Notes on a nanobody against the OB-fold domain-containing protein of Pseudonocardia

The target is an OB-fold domain-containing protein from the bacterium Pseudonocardia, and the chain used here may be a single domain of it. The binder is a nanobody, a small single-domain antibody fragment. Every structure and every outcome in these notes is computed, not measured at the bench, so whether any of these designs really binds is unknown. Residues are numbered sequentially along each chain as shown, not by an antibody scheme.

Target sequence: MSATTAPDSGPWLPDITWPILEAFWAAAREGRLVFPRCTACGRYQWYPQAMCPACRAMAFEWDEVRREGYVFSHTTLRRSFVPGEDGEQARHIVLVKFVHVPGVTLVTNVRGDMAPRVDLRARIAFDQVAPGVSLPVSELFED

Starting nanobody sequence: DVQLVESGGGLVQPGGSLRLSCAASESTFSNYPMAWYRQGPGEQRELVAVILLAGSTYYADSVKGRFTISRDNAKNMVYLLMSNLRPEDTAVYYCNRQEEGPWGQGTQVTVSS

Here is the predicted structure of the unmutated complex.
């Protein structure tokens, strides 16, 4: 198994024991999107590291940000085993960027039926996939 | 490696119009979202407008309806058409790849009676 676990596990579950991410998962449980910001130079980063890659400072604060972004890139995974019909289920994955949070790219599944397209608007929501674990997902919409 | 050169600024009266231009030195220009920023005297640089990869745009509330961002990928150009200019629009204007990268020298826009 290269990426996902057993059939009943659903989406990949994060390592919630990693302390640097505790603030992210705590906010996700409350439906809030937060990203780490270096207190020395003000740059956001995702995925967080102990040292700021721009200025090498080691202090971060977690800011709540607006949950609206846009699709920067996307891919579609299709099941190709349906004989005689094209009635396959497509699973869309989007790379979401945020106009007001430069330097952050968030990877999510798409919630709902809208097919992704570059520049499409995305609102980050959170799906509870296990007790105490809420994963970010994207709801896509037109302006 | 990427150089961004802003031009088209100047002195205009309130209510006037200007078109700013941003020339990029690299032919892969079309692979980046592009943005205009501005910085007034003693102020922090603020985002003004963004144009995304497929042409969708975003504007700061203070300029929405008055400013139009556009791009010409064949010429590696980004433009900012500014209409109905106000004294509050006085600033140095910069273009940049929204994510990061070096800043150009900018182009001064002064709106004054």

The site on the target mixes several kinds of surface. Tyr70 and Phe72 offer aromatic rings, while Val99 and Val118 are nonpolar. Lys97, Arg43 and Arg121 are positively charged, and Asp119 and Asp143 are negatively charged.

In the starting model, the binder's second CDR loop does much of the work. Leu52 rests against target Tyr70 and Asp119, and Leu53 against Phe72 and Val118. The backbones of residues 53 to 56 hydrogen-bond to Asp119, and the Ser56 side chain adds another hydrogen bond to that residue. Tyr58 and framework Leu47 lie against Val99. From the first CDR, Pro33 meets Phe72. In the third, Gln98 contacts Val99, Glu99 forms a salt bridge with Lys97, and Glu100 forms one with Arg43. This design is the first incumbent, and each variant is compared with the incumbent of its moment.

The first variant carries two mutations, valine 50 to tyrosine and glutamate 99 to aspartate. Val50 only grazes target Val99, while Glu99 holds the salt bridge with Lys97. The pair is computed to be strongly unfavorable, and the incumbent stays. The model gives no reliable placement for the changed complex, so no new contacts can be read. Tyrosine is much larger than valine, and crowding at position 50 is a possible reason, but the two mutations are not separated.

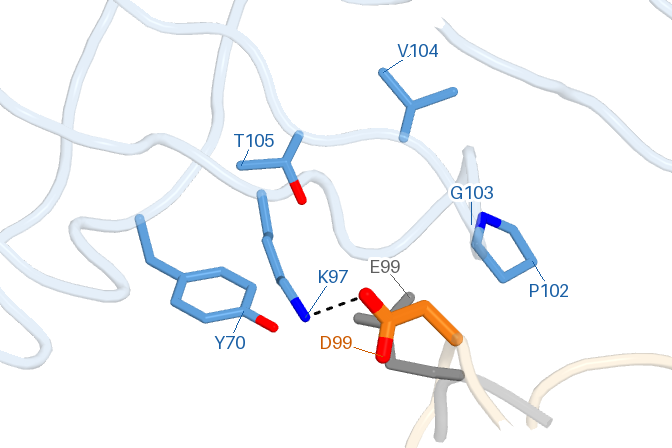
Close-up of glutamate 99 to aspartate, with the old side chain in gray, the new one in orange and target residues including Tyr70, Lys97 and Gly103 in blue. In every panel, a dashed line is a polar contact in that particular model; the text goes by what most predictions agree on, which may be fewer bonds.

The next variant changes leucine 52 to valine and tyrosine 58 to leucine. Leu52 sits against target Tyr70 and Asp119, and Tyr58 covers Val99. Computed binding goes down by a large margin, so the incumbent is kept. Again the modelled interface is too uncertain to interpret. Both new side chains are smaller than the ones they replace, which may leave the target's nonpolar surface less well covered.

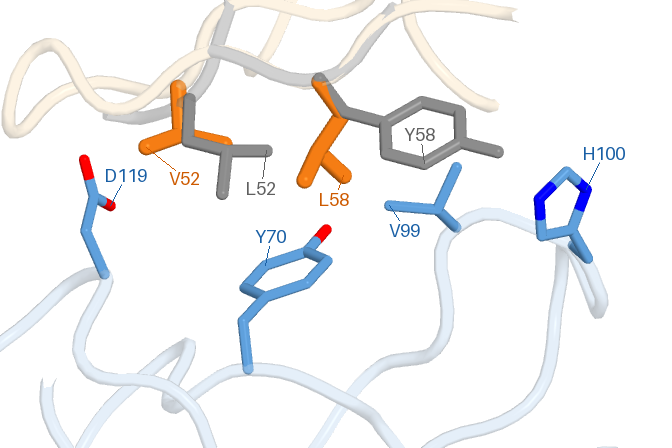
Close-up of leucine 52 to valine and tyrosine 58 to leucine, laid onto the earlier design's pose, with target Tyr70, Val99, His100 and Asp119.

Three neighbors in the second CDR change together in the following variant: leucine 53 to valine, alanine 54 to serine and serine 56 to alanine. Leu53 touches target Phe72 and Val118, Ala54 lies against Asp119, and Ser56 reaches Asp119 with its side chain. All three also hydrogen-bond to Asp119 through their backbones. The combination is predicted to be very harmful and is not carried forward. No dependable binding arrangement emerges. Alanine cannot replace the side-chain hydrogen bond of Ser56, which may be part of the loss.

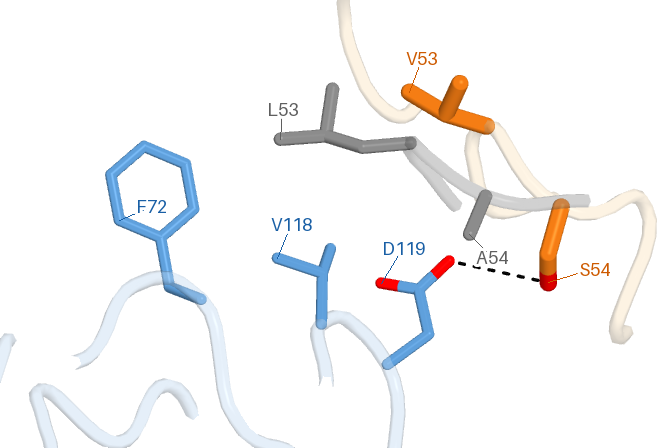
Close-up of leucine 53 to valine and alanine 54 to serine, with target Phe72, Val118 and Asp119.

Another triple variant takes leucine 53 to valine, serine 56 to phenylalanine and tyrosine 58 to arginine. The old residues are the ones already met: Leu53 on target Phe72 and Val118, Ser56 bonded to Asp119, and Tyr58 on Val99. The predicted effect is strongly negative, and the incumbent remains. The new contacts cannot be stated with confidence. One likely problem is that arginine puts a charge where an aromatic ring had covered nonpolar Val99.

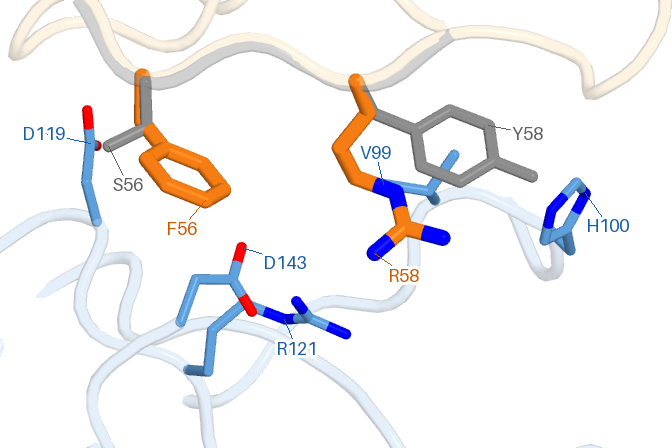
Close-up of serine 56 to phenylalanine and tyrosine 58 to arginine, laid onto the earlier design's pose, with target Val99, Asp119, Arg121 and Asp143.

Now glycine 55 becomes alanine, tyrosine 58 becomes aspartate and glutamate 99 becomes tyrosine. Gly55 gives a backbone hydrogen bond to target Asp119, Tyr58 covers Val99, and Glu99 pairs with Lys97. This variant is expected to hurt binding badly, and it is set aside. The model does not settle on a credible interface. Aspartate at 58 is small and charged, a poor match for Val99, though the other two mutations may share the blame.

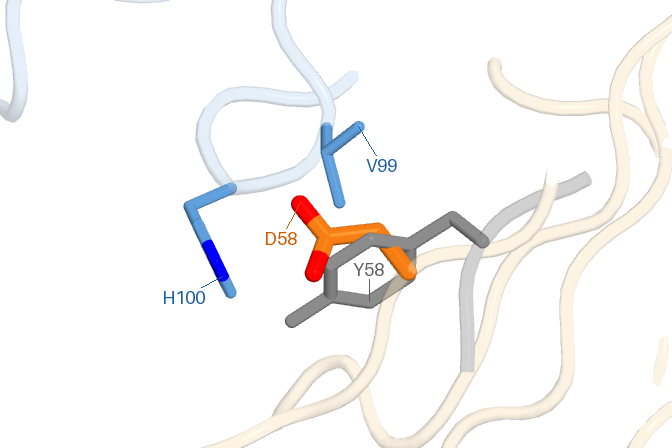
Close-up of tyrosine 58 to aspartate, with target Val99 and His100.

A single mutation comes next, glutamine 98 to histidine. The Gln98 side chain hydrogen-bonds to the backbone of target Val99 and also lies against that residue. The change is computed to be favorable, and the variant becomes the new incumbent. His98 keeps both the hydrogen bond and the contact with Val99. Because the listed contacts are the same, they do not explain the gain, but with only one mutation present the credit belongs to histidine.

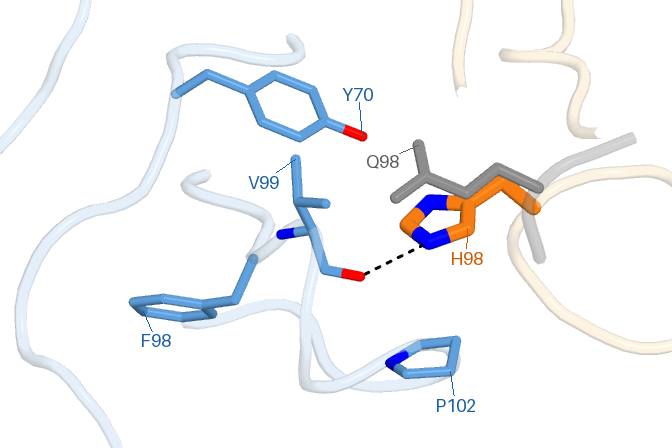
Close-up of glutamine 98 to histidine, with target Tyr70, Phe98, Val99 and Pro102.

Starting from the histidine design, the next variant changes proline 33 to valine and glutamate 99 to aspartate. Pro33 meets target Phe72, and Glu99 still has its salt bridge with Lys97. Computed binding goes up, and both mutations are carried forward. Val33 now touches Tyr70 as well as Phe72, while Asp99 gives up the salt bridge and makes only slight contact with Arg43 and Gly103. The wider nonpolar contact at 33 may outweigh that loss, but the pair is never split, so neither mutation can claim the gain.

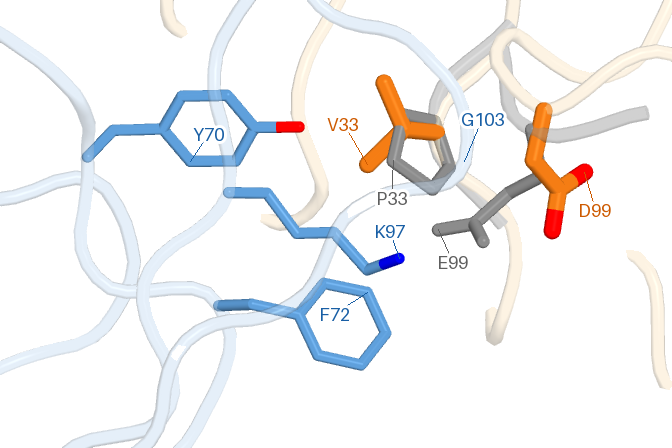
Close-up of proline 33 to valine and glutamate 99 to aspartate, with target Tyr70, Phe72, Lys97 and Gly103.

On this incumbent, tyrosine 58 is changed to glutamate, aspartate 99 to phenylalanine and glutamate 100 to aspartate. Tyr58 covers target Val99, Asp99 lightly meets Arg43 and Gly103, and Glu100 holds Arg43 by a salt bridge and a backbone hydrogen bond. The set is computed to be strongly unfavorable, and the incumbent stands. Its contacts are left unresolved. Glutamate, like the aspartate tried earlier at 58, sets a charge against nonpolar Val99, which probably contributes.

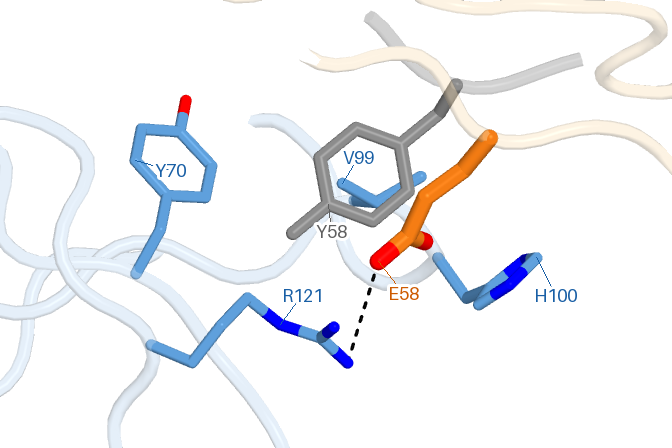
Close-up of tyrosine 58 to glutamate, with target Tyr70, Val99, His100 and Arg121.

Three nonpolar positions change in the following variant: valine 50 to glutamate, leucine 52 to phenylalanine and leucine 53 to valine. Val50 grazes target Val99, Leu52 rests on Tyr70 and Asp119, and Leu53 on Phe72 and Val118, with its backbone bonded to Asp119. The prediction is for serious harm, so nothing is carried forward. Where the new side chains would sit is unclear. A charged glutamate near Val99 is a plausible cause, though not an isolated one.

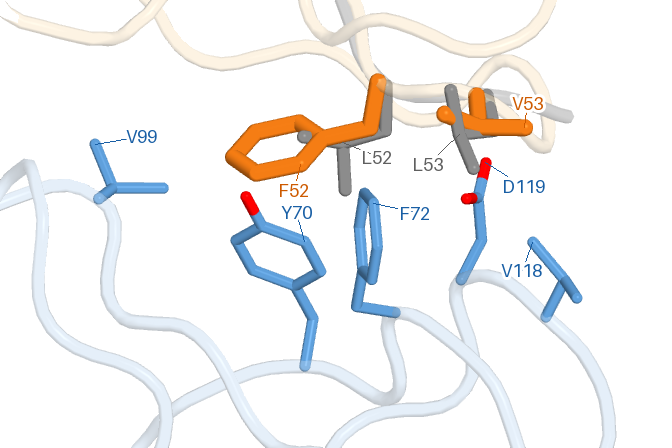
Close-up of leucine 52 to phenylalanine and leucine 53 to valine, laid onto the earlier design's pose, with target Tyr70, Phe72, Val118 and Asp119.

The next variant combines threonine 28 to asparagine, leucine 52 to methionine and serine 56 to arginine. Thr28 has no steady contact with the target, Leu52 lies on target Tyr70 and Asp119, and Ser56 bonds to Asp119 through both backbone and side chain. The trio is predicted to be helpful and becomes the incumbent. Asn28 still has no steady contact, and Met52 keeps Tyr70 but not Asp119. Arg56 retains the backbone bond, and its side chain hydrogen-bonds to the backbone of Asp119, touches Arg121 and forms a salt bridge with Asp143. That new salt bridge may help despite the like charge of nearby Arg121, but the three mutations are not tested apart.

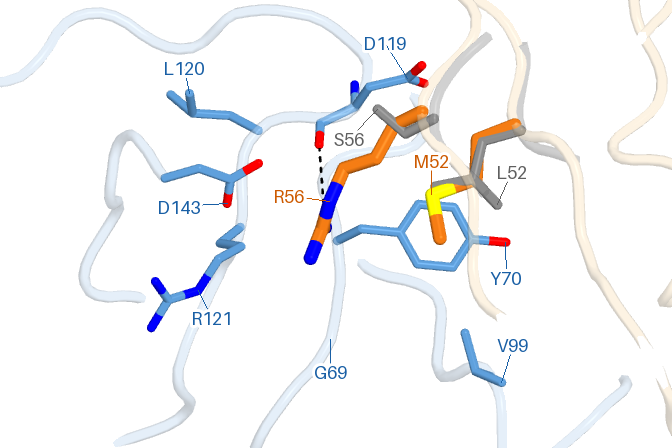
Close-up of leucine 52 to methionine and serine 56 to arginine, with target Tyr70, Asp119, Arg121 and Asp143.

Against this design, leucine 53 is changed to alanine and arginine 56 to glutamate. Leu53 now rests on target Phe72 and keeps its backbone bond to Asp119, while Arg56 has the contacts just described. Computed binding goes down sharply, and the incumbent holds. The model offers no firm interface. Glutamate reverses the charge at 56, where it would probably be repelled by Asp119 and Asp143.

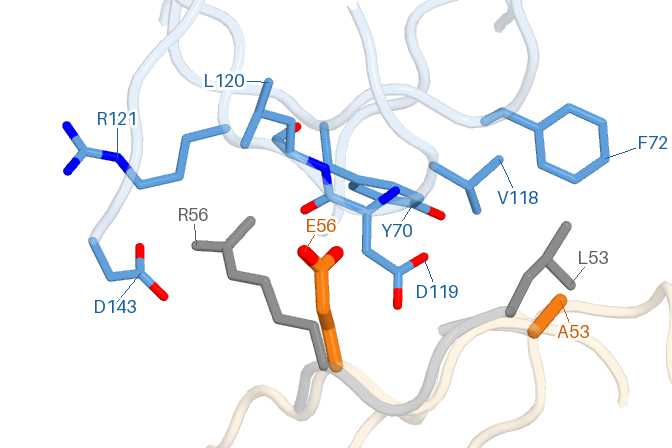
Close-up of leucine 53 to alanine and arginine 56 to glutamate, laid onto the earlier design's pose, with target Phe72, Asp119, Arg121 and Asp143.

Methionine 52 to phenylalanine and histidine 98 back to glutamine make up the next variant. Met52 lies on target Tyr70. His98 hydrogen-bonds to the backbone of Val99 and touches both Val99 and Pro102. The two together are expected to hurt binding greatly, and they are dropped. No new contacts can be trusted. Undoing the favorable histidine fits a loss, but the bulky, rigid ring at 52 may matter too.

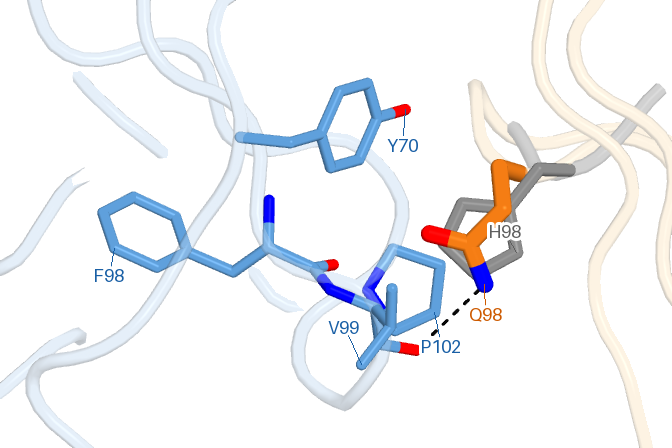
Close-up of histidine 98 to glutamine, with target Tyr70, Phe98, Val99 and Pro102.

Then come valine 50 to isoleucine, glycine 55 to aspartate and arginine 56 to glutamine. Val50 grazes target Val99, Gly55 gives its backbone bond to Asp119, and Arg56 links to Asp119 and Asp143. The predicted effect is strongly negative, and the incumbent stays. Here the contacts can be read, although the nanobody shifts on the target. Ile50 meets Val99 more fully, and Asp55 keeps the backbone bond. Gln56 also keeps its backbone bond and touches Asp119, but loses Arg121 and the salt bridge with Asp143. Glutamine has no charge to offer Asp143, which is a likely part of the loss.

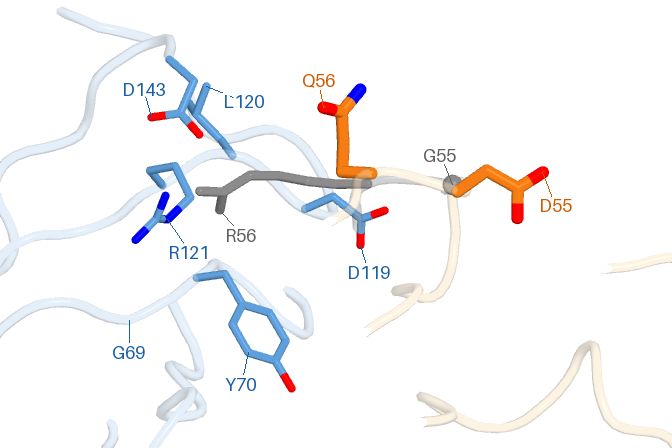
Close-up of glycine 55 to aspartate and arginine 56 to glutamine, with target Tyr70, Asp119, Arg121 and Asp143.

A further variant has leucine 53 to isoleucine, glycine 55 to asparagine and aspartate 99 to tyrosine. Leu53 touches target Phe72, and both Leu53 and Gly55 give backbone bonds to Asp119. Asp99 lightly meets Arg43, Lys97 and Gly103. The combination is computed to be highly unfavorable and goes no further. The complex has no well-defined model. Tyrosine removes a negative charge beside two positive residues, which may weaken this edge.

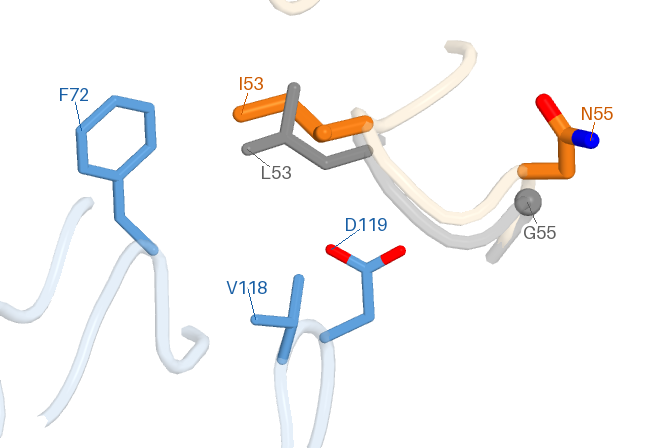
Close-up of leucine 53 to isoleucine and glycine 55 to asparagine, with target Phe72, Val118 and Asp119.

Leucine 53 to isoleucine and aspartate 99 to tyrosine appear again, this time with arginine 56 to lysine. The old contacts are Leu53 on target Phe72, Asp99 near Arg43 and Lys97, and Arg56 joined to Asp119 and Asp143. The outcome is predicted to be very harmful, and the incumbent is unchanged. No trustworthy contacts replace the old ones. Lysine keeps the positive charge at 56, so charge there does not explain the result, and the other two mutations remain equally open to suspicion.

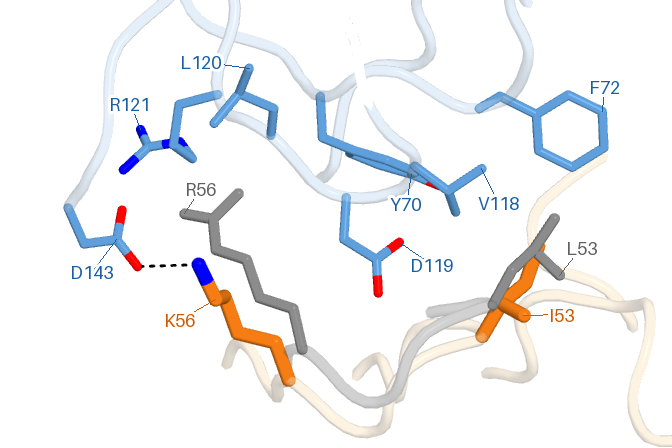
Close-up of leucine 53 to isoleucine and arginine 56 to lysine, with target Phe72, Asp119, Arg121 and Asp143.

The overall best is therefore the variant that brought in Asn28, Met52 and Arg56, on top of His98, Val33 and Asp99. Its computed binding is far better than that of the starting design, and its modelled interface is confident.

Final nanobody sequence: DVQLVESGGGLVQPGGSLRLSCAASESNFSNYVMAWYRQGPGEQRELVAVIMLAGRTYYADSVKGRFTISRDNAKNMVYLLMSNLRPEDTAVYYCNRHDEGPWGQGTQVTVSS

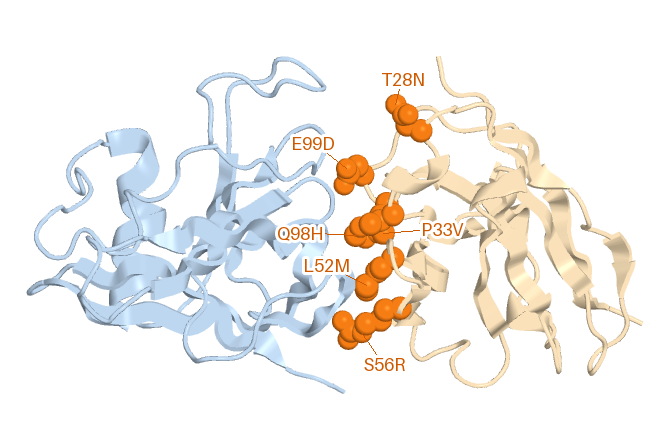
The whole final complex, with the target in pale blue, the binder in pale orange and the side chains that differ from the start as orange spheres.

What does this target want from a binder? The predictions favor a nonpolar patch facing Tyr70 and Phe72. Valine at 33 and methionine at 52 belong to the best design, and leucine at 52 also serves, whereas valine and phenylalanine at 52 appear only in losing combinations. Leucine is the safe choice at 53, since valine, alanine and isoleucine all occur in variants that fare badly, though never alone.

Around Asp119, the favored pattern is a run of backbone hydrogen bonds from residues 53 to 56, with Ala54 and Gly55 left as they are. At 56, arginine has the best support, because it also reaches Asp143. Alanine, phenylalanine, glutamate, glutamine and lysine there all come with large predicted losses, each alongside other mutations.

Near Val99, the predictions favor keeping tyrosine at 58, which in the final model also hydrogen-bonds to His100. Leucine, arginine, aspartate and glutamate all fail there in company. Position 50 is best left as valine. Histidine at 98 is the clearest lesson, as it was favorable on its own.

Beside Arg43 and Lys97, an acidic residue suits 99, and glutamate at 100 keeps a salt bridge with Arg43. Aromatic residues at 99 are best avoided, with the caution that they too were tried only in groups.